# Nanobody design against an SCP2 sterol-binding domain

The target is an SCP2 sterol-binding domain-containing protein from Actinomycetota.

Target sequence: MASAAEVERSIRSLMKKLADASPAPDSIPDRTILCVLPDLKTAYRVELKKAKLRGLRKAETNEVTDARITARSDDLIALIDGRLGVAYAFLTGKVKIDAPASDLMMLRKLF

Starting nanobody, numbered sequentially: QVQLQESGGGLVQPGGSLRLSCAASGTNIRRTKMGWYRQAPGKERELVASINILGYTEYAESVEGRFTISRDNVKNTLYLQMNSLKPEDTAMYYCRDVVTDSWGQGTQVTVSS

Predicted structure:
């Protein structure tokens, strides 16, 4: 189990990595994303806009967003660091992704 | 329009090395997921290595530790360094832009004594 500070630092590193990759602004639809961490009993909200992540803040686990990602704190960090594959985590239940089917297809093509 | 052109294949003895190149145009390889695939005669095309938009790499189990995927974002070129080559690595090797599902023409690698 990682700390909240470790999770926040990891999410900010993902924000930087995506910005550095500079995907085309229209290649990824704009979304609000709630990242739920059951082991920390908390959630984080980020906004995906023009293929960039921004606006990281703590949020209630029931906040309504376009997409919802649920994972344990250490699994989320491993996903962000590339130590845990997205497809493997999804198929084994280490990550739950509640999003439109088109978003899931796009995720597979990018990661 | 994405165009991918592979080069660097050839005939090599077991234990040898080759470096494959894939020159890309019409796409920026740092902004997409790129992969190397291979197809041996009578077999299905299989993933060899990929590099995603964050720069993270994945390898087929059969090549782990022997092959290295990399990219040169200035030259817009994808590479596959193949070391410790084995006869079972003999195949046509293809470069792919995963997002656009674009393929190169392939380059033949033959490992034979």
């Amino acid at each position: 189990m990682a700390s909240a500070a470790e999770v926040e630092r990891s999410i900010r590193s993902l924000m930087k990595k995506l910005a550095d990759a500079s995907p085309a602004p229209d290649s990824i639809p704009d979304r609000t994303i709630l990242c739920v961490l059951p082991d920390l009993k908390t959630a984080y909200r980020v906004e995906l806009k023009k293929a960039k992540l921004r606006g990281l803040r703590k949020a209630e686990t029931n906040e309504v967003t376009d997409a919802r990602i649920t994972a344990r704190s250490d699994d989320l960090i491993a996903l962000i660091d590339g130590r845990l594959g997205v497809a493997y985590a999804f198929l084994t239940g280490k990550v739950k992704i509640d999003a439109p089917a088109s978003d899931l297809m796009m995720l597979r093509k990018l990661f | 329009q994405v165009q991918l052109q592979e080069s660097g294949g050839g005939l090599v003895q077991p234990g040898g090395s080759l470096r494959l190149s894939c020159a890309a145009s019409g796409t920026n390889i740092r902004r997409t997921k790129m992969g190397w695939y291979r197809q041996a005669p009578g077999k299905e095309r299989e993933l060899v290595a990929s590099i995603n938009i964050l720069g993270y790499t994945e390898y087929a189990e059969s090549v782990e530790g022997r092959f290295t995927i990399s990219r040169d974002n200035v030259k817009n070129t994808l590479y596959l360094q193949m070391n410790s080559l084995k006869p079972e690595d003999t195949a046509m090797y293809y470069c792919r832009d995963v997002v656009t599902d674009s393929w190169g023409q392939g380059t033949q690698v033959t490992v034979s004594s």

All structures and effects described here are computational predictions of the binding interface, not measurements.

## CDR3 and CDR1 at the target surface

The first design makes the mutation V98->Y in CDR3, where the valine rests against target K109. It is expected to enhance affinity and becomes the reference for comparison. Tyrosine touches the same lysine, probably covering more of its hydrocarbon stem, and binder K33 gains a backbone hydrogen bond with K109.

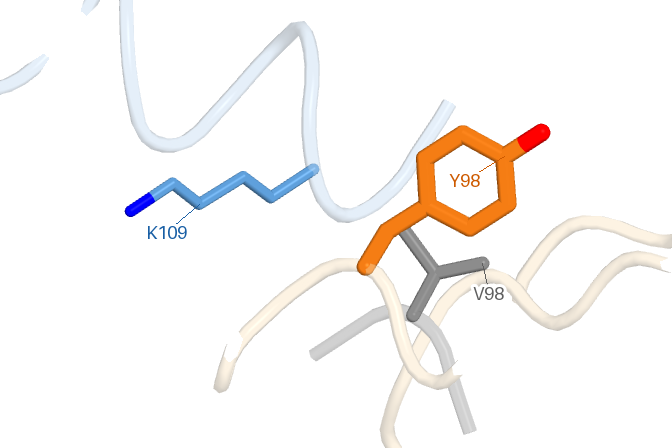
V98->Y beside target K109, with the old side chain gray, the new one orange and target residues blue. In every panel, a dashed line is a polar contact in that particular model; the text goes by what most predictions agree on, which may be fewer bonds.

In CDR1, R31->V replaces an arginine lying against target P23 and A24. This is expected to reduce affinity, so arginine stays. Valine reaches only P23, and its rigid, branched shape may fit this loop poorly.

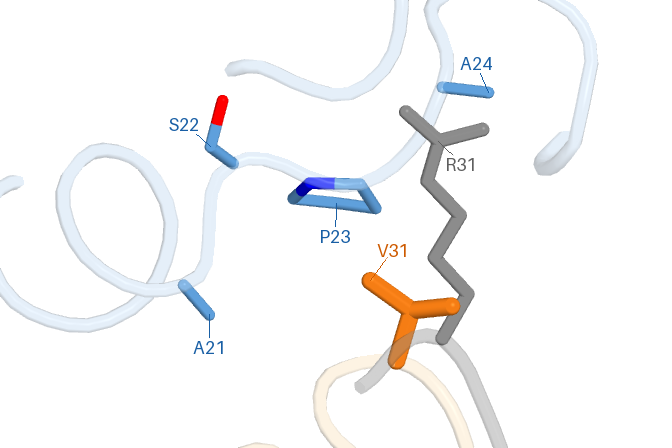
R31->V with target A21, S22, P23 and A24.

V99->L lengthens another CDR3 valine in contact with target K109. An enhancement of affinity is expected, and the reference takes on L99. Leucine keeps K109 and adds target M106, suggesting that its extra reach buries more nonpolar surface.

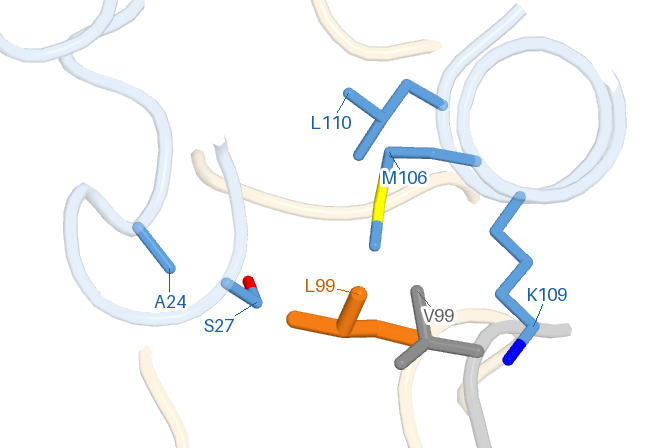
V99->L near target M106, K109 and L110.

## Around the target's C-terminus

Binder K33, in CDR1, touches target L110 and F111 and shares a backbone hydrogen bond with K109. K33->R is expected to enhance affinity and is carried forward. Arginine keeps that bond and lies against L110 and target R108, despite the like charge. Binder E58 now forms a salt bridge with R108, which may offset the repulsion, and binder N52 gains a hydrogen bond to the F111 backbone.

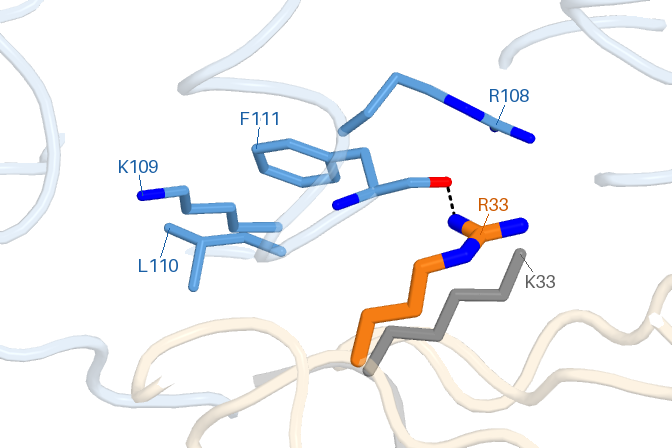
K33->R with target R108, K109, L110 and F111.

N52->L alters that CDR2 asparagine, which both leans on target F111 and bonds to its backbone. Affinity is expected to be greatly reduced, and the reference is unchanged. No reliable bound arrangement emerges, so there are no new contacts to read. Leucine is close in size but cannot make side-chain hydrogen bonds, which suggests that the polar amide matters.

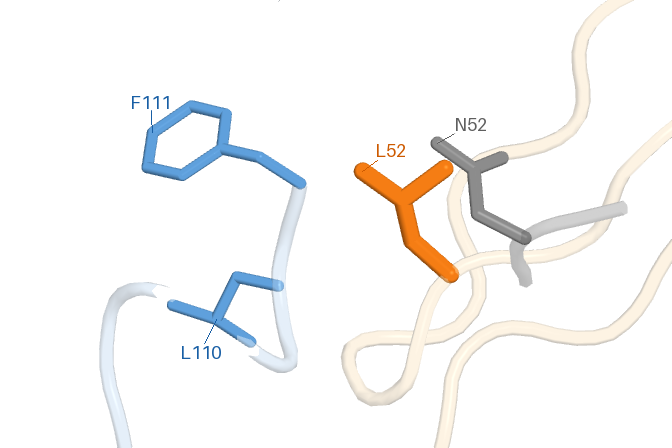
N52->L beside target L110 and F111.

T32->V swaps a hydroxyl for a methyl on a CDR1 residue that only grazes target K109 and L110. A large reduction in affinity is expected, so threonine remains. Valine grazes the same pair, while binder I53 loses target A21 and P23. The local contacts do not explain so large an effect, though the hydroxyl may help shape the loop.

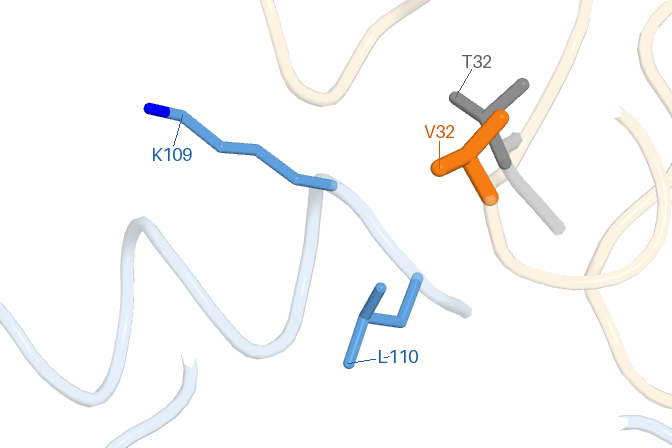
T32->V near target K109 and L110.

## CDR2 and the region of target K17 and I80

Binder Y56 lies across target I80, D81 and G82, with hydrogen bonds to K17 and the I80 backbone. Removing its side chain with Y56->G is expected to reduce affinity, and the mutation is dropped. Glycine merely brushes G82. Other binder residues find new contacts, but these apparently cannot replace the ring's broad coverage and hydrogen bonds.

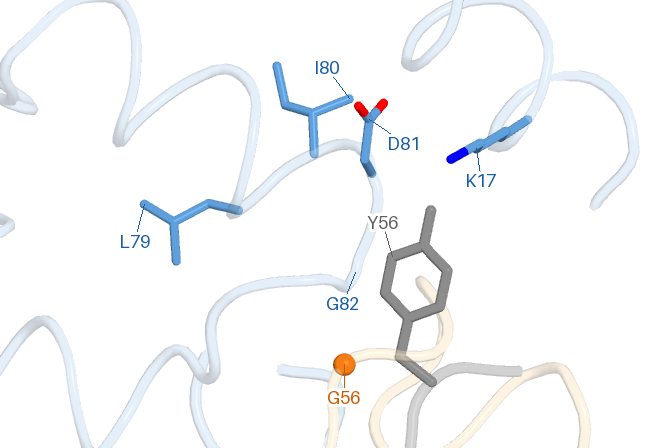
Y56->G with target K17 and L79 through G82.

L54->I changes only the branching of a CDR2 residue set against target K17 and F111. The design is expected to have reduced affinity, so leucine is kept. Isoleucine touches the same residues, leaving the contacts uninformative. Branching nearer the backbone may simply fit less well.

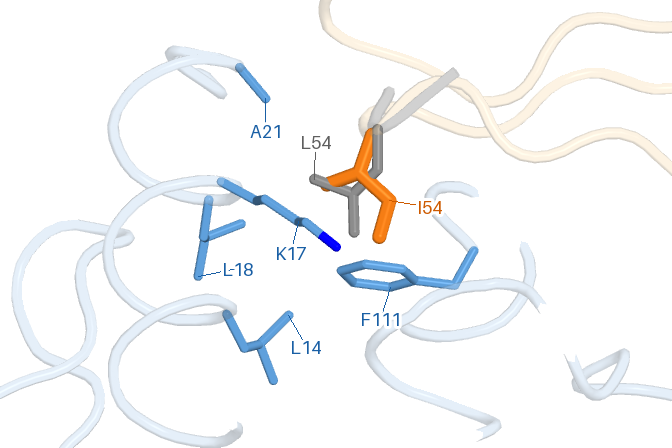
L54->I among target L14, K17, L18, A21 and F111.

## CDR1 and the target's P23 loop

In the current reference, binder R31 hydrogen-bonds to the backbone of target S22. R31->A trims it to a methyl group. This mutation is expected to enhance affinity and gives a new reference.

Alanine nestles against target A21 and P23, binder R30 also meets A21, and binder N28 bonds to the A21 backbone. In CDR2, I53 gives up A21 and P23, and L54 shifts from target K17 to I80. A very small side chain probably lets CDR1 settle closer, which the branched valine tried earlier may not allow.

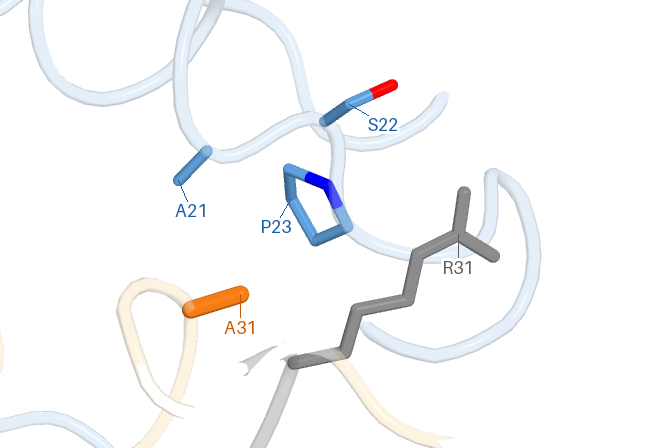
R31->A with target A21, S22 and P23.

## Side chains along the target's C-terminal helix

Binder L99 now sits against target M106 and L110, and L99->F puts a ring there. The expected result is reduced affinity, so L99 stays. Phenylalanine keeps both partners and adds target S27 and I28, showing that wider contact need not mean better fit. The site seems to suit a side chain longer than valine but less bulky than a ring.

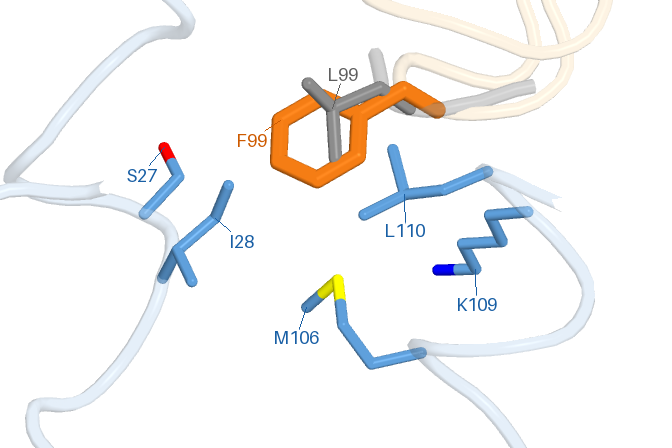
L99->F with target S27, I28, M106, K109 and L110.

Y98->K places a positive charge where the binder's tyrosine leans on target K109. It is expected to reduce affinity sharply and is not adopted. The new lysine still touches K109, but it probably brings repulsion while offering less flat surface.

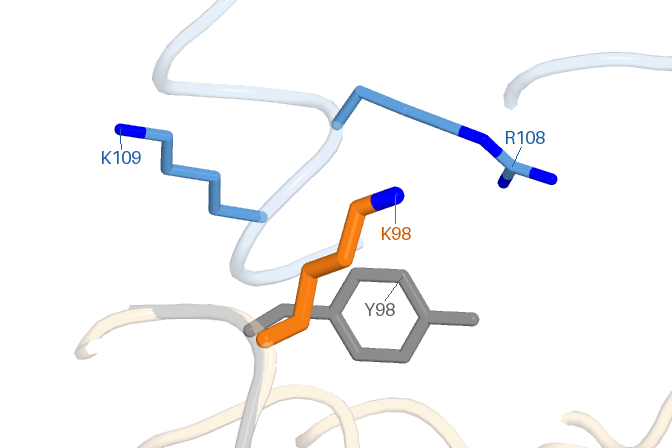
Y98->K beside target R108 and K109.

Y98->F removes just the hydroxyl from the same ring over target K109. Affinity is expected to stay about the same, and the reference retains tyrosine. Phenylalanine preserves the contact. Taken with valine and lysine, this implies that the ring is what counts and the hydroxyl adds little.

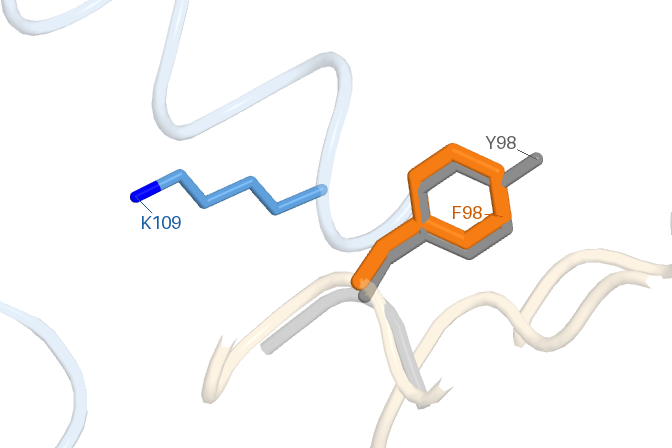
Y98->F beside target K109.

Binder R33 rests on target R108 and L110 and makes a backbone hydrogen bond with K109. R33->F exchanges its charged chain for a ring. Here affinity is expected to be severely reduced, and arginine is retained. The variant has no dependable placement on the target. Since lysine and arginine both give a bound model, the position may need a long, flexible side chain with a polar tip.

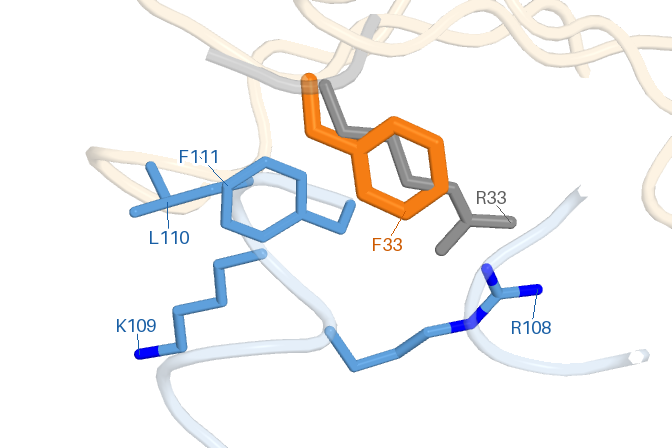
R33->F laid onto the reference pose, with target R108 through F111.

L99->E puts an acid in place of the binder leucine touching target M106 and L110. A steep reduction in affinity is expected, so the design is set aside. Glutamate hydrogen-bonds to target S27, and the residue makes a backbone hydrogen bond with K109, but the nonpolar packing disappears. These bonds probably cannot pay for placing a charge on a hydrophobic patch.

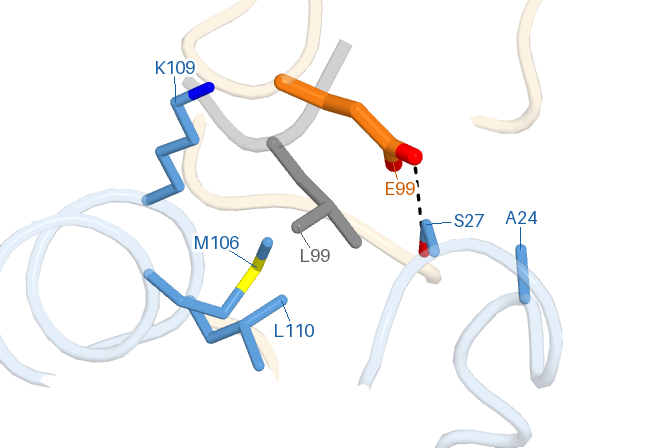
L99->E with target A24, S27, M106, K109 and L110.

## CDR2 and CDR1 on either side of target A21

L54->F enlarges the CDR2 leucine that now contacts target I80 and F111. It is expected to reduce affinity greatly, leaving the reference as it is. The ring additionally reaches target L14, L79 and V86, but binder A31 loses A21 and P23, L99 loses L110, and R30 approaches the like charge of target K17. Accommodating the ring seems to displace the rest of the binder. Together with isoleucine, this points to a site selective for shape.

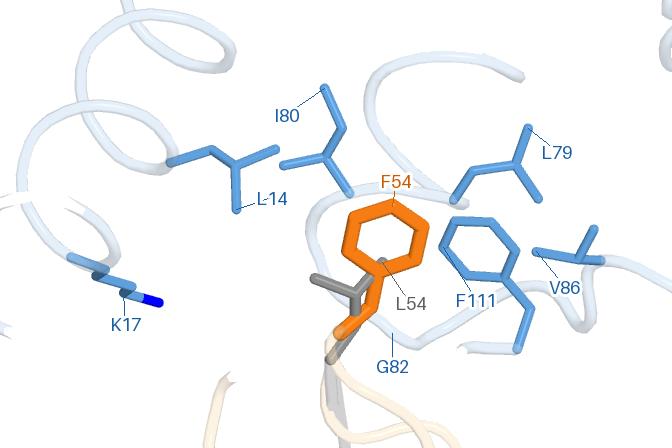
L54->F among target L14, K17, L79, I80, V86 and F111.

A31->H replaces the binder methyl that sits against target A21 and P23. Reduced affinity is expected, and alanine stays. Histidine bonds to the backbones of target A21 and S22 and touches S22 and P23, but binder N28 and R30 lose their hold on A21. Its bulk probably pushes the neighboring residues away, consistent with alanine suiting this position best.

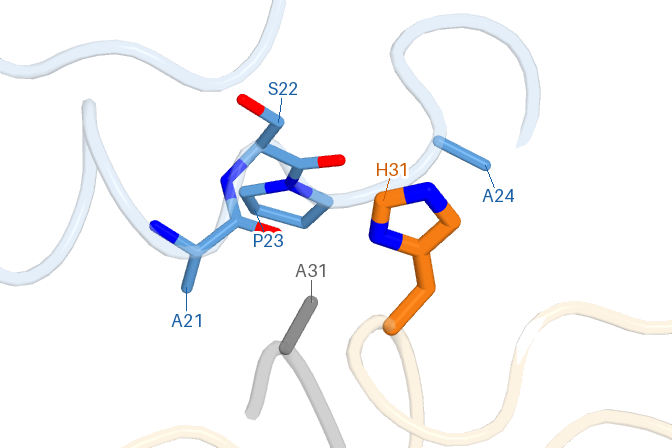
A31->H with target A21 through A24.

## What the target asks of a binder

The best design combines V98->Y, V99->L, K33->R and R31->A. Its interface is predicted with confidence, and it is expected to have greatly enhanced affinity over the starting nanobody.

Final sequence: QVQLQESGGGLVQPGGSLRLSCAASGTNIRATRMGWYRQAPGKERELVASINILGYTEYAESVEGRFTISRDNVKNTLYLQMNSLKPEDTAMYYCRDYLTDSWGQGTQVTVSS

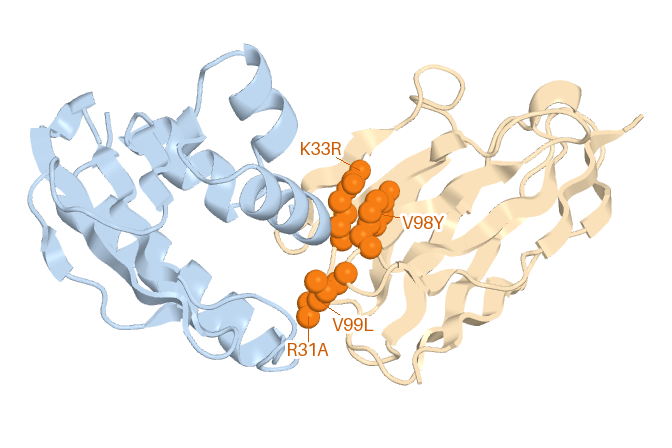
The whole final complex, with the target pale blue, the binder pale orange and side chains that differ from the start as orange spheres.

The target's C-terminal stretch, M106 to F111, carries much of the modelled interface. The predictions favor an aromatic ring at binder position 98 over K109, and a medium-sized aliphatic leucine at 99 against M106 and L110. They favor arginine at 33 alongside target R108, with binder E58 supplying a countercharge. Small polar residues suit positions 32 and 52, where threonine and asparagine bond to the backbones of target K109 and F111 in the final model.

Away from that stretch, the predictions favor alanine at binder position 31 against target A21 and P23, and leucine at 54 against I80 and F111. Tyrosine is preferred to glycine at 56, where it ends up covering target G82 to G85.

They disfavor a positive charge at binder position 98, an acid at 99, and nonpolar replacements at 32, 33 and 52. Extra bulk at 31, 54 or 99 is also disfavored, even when it adds contacts, as is branching next to the backbone at those positions.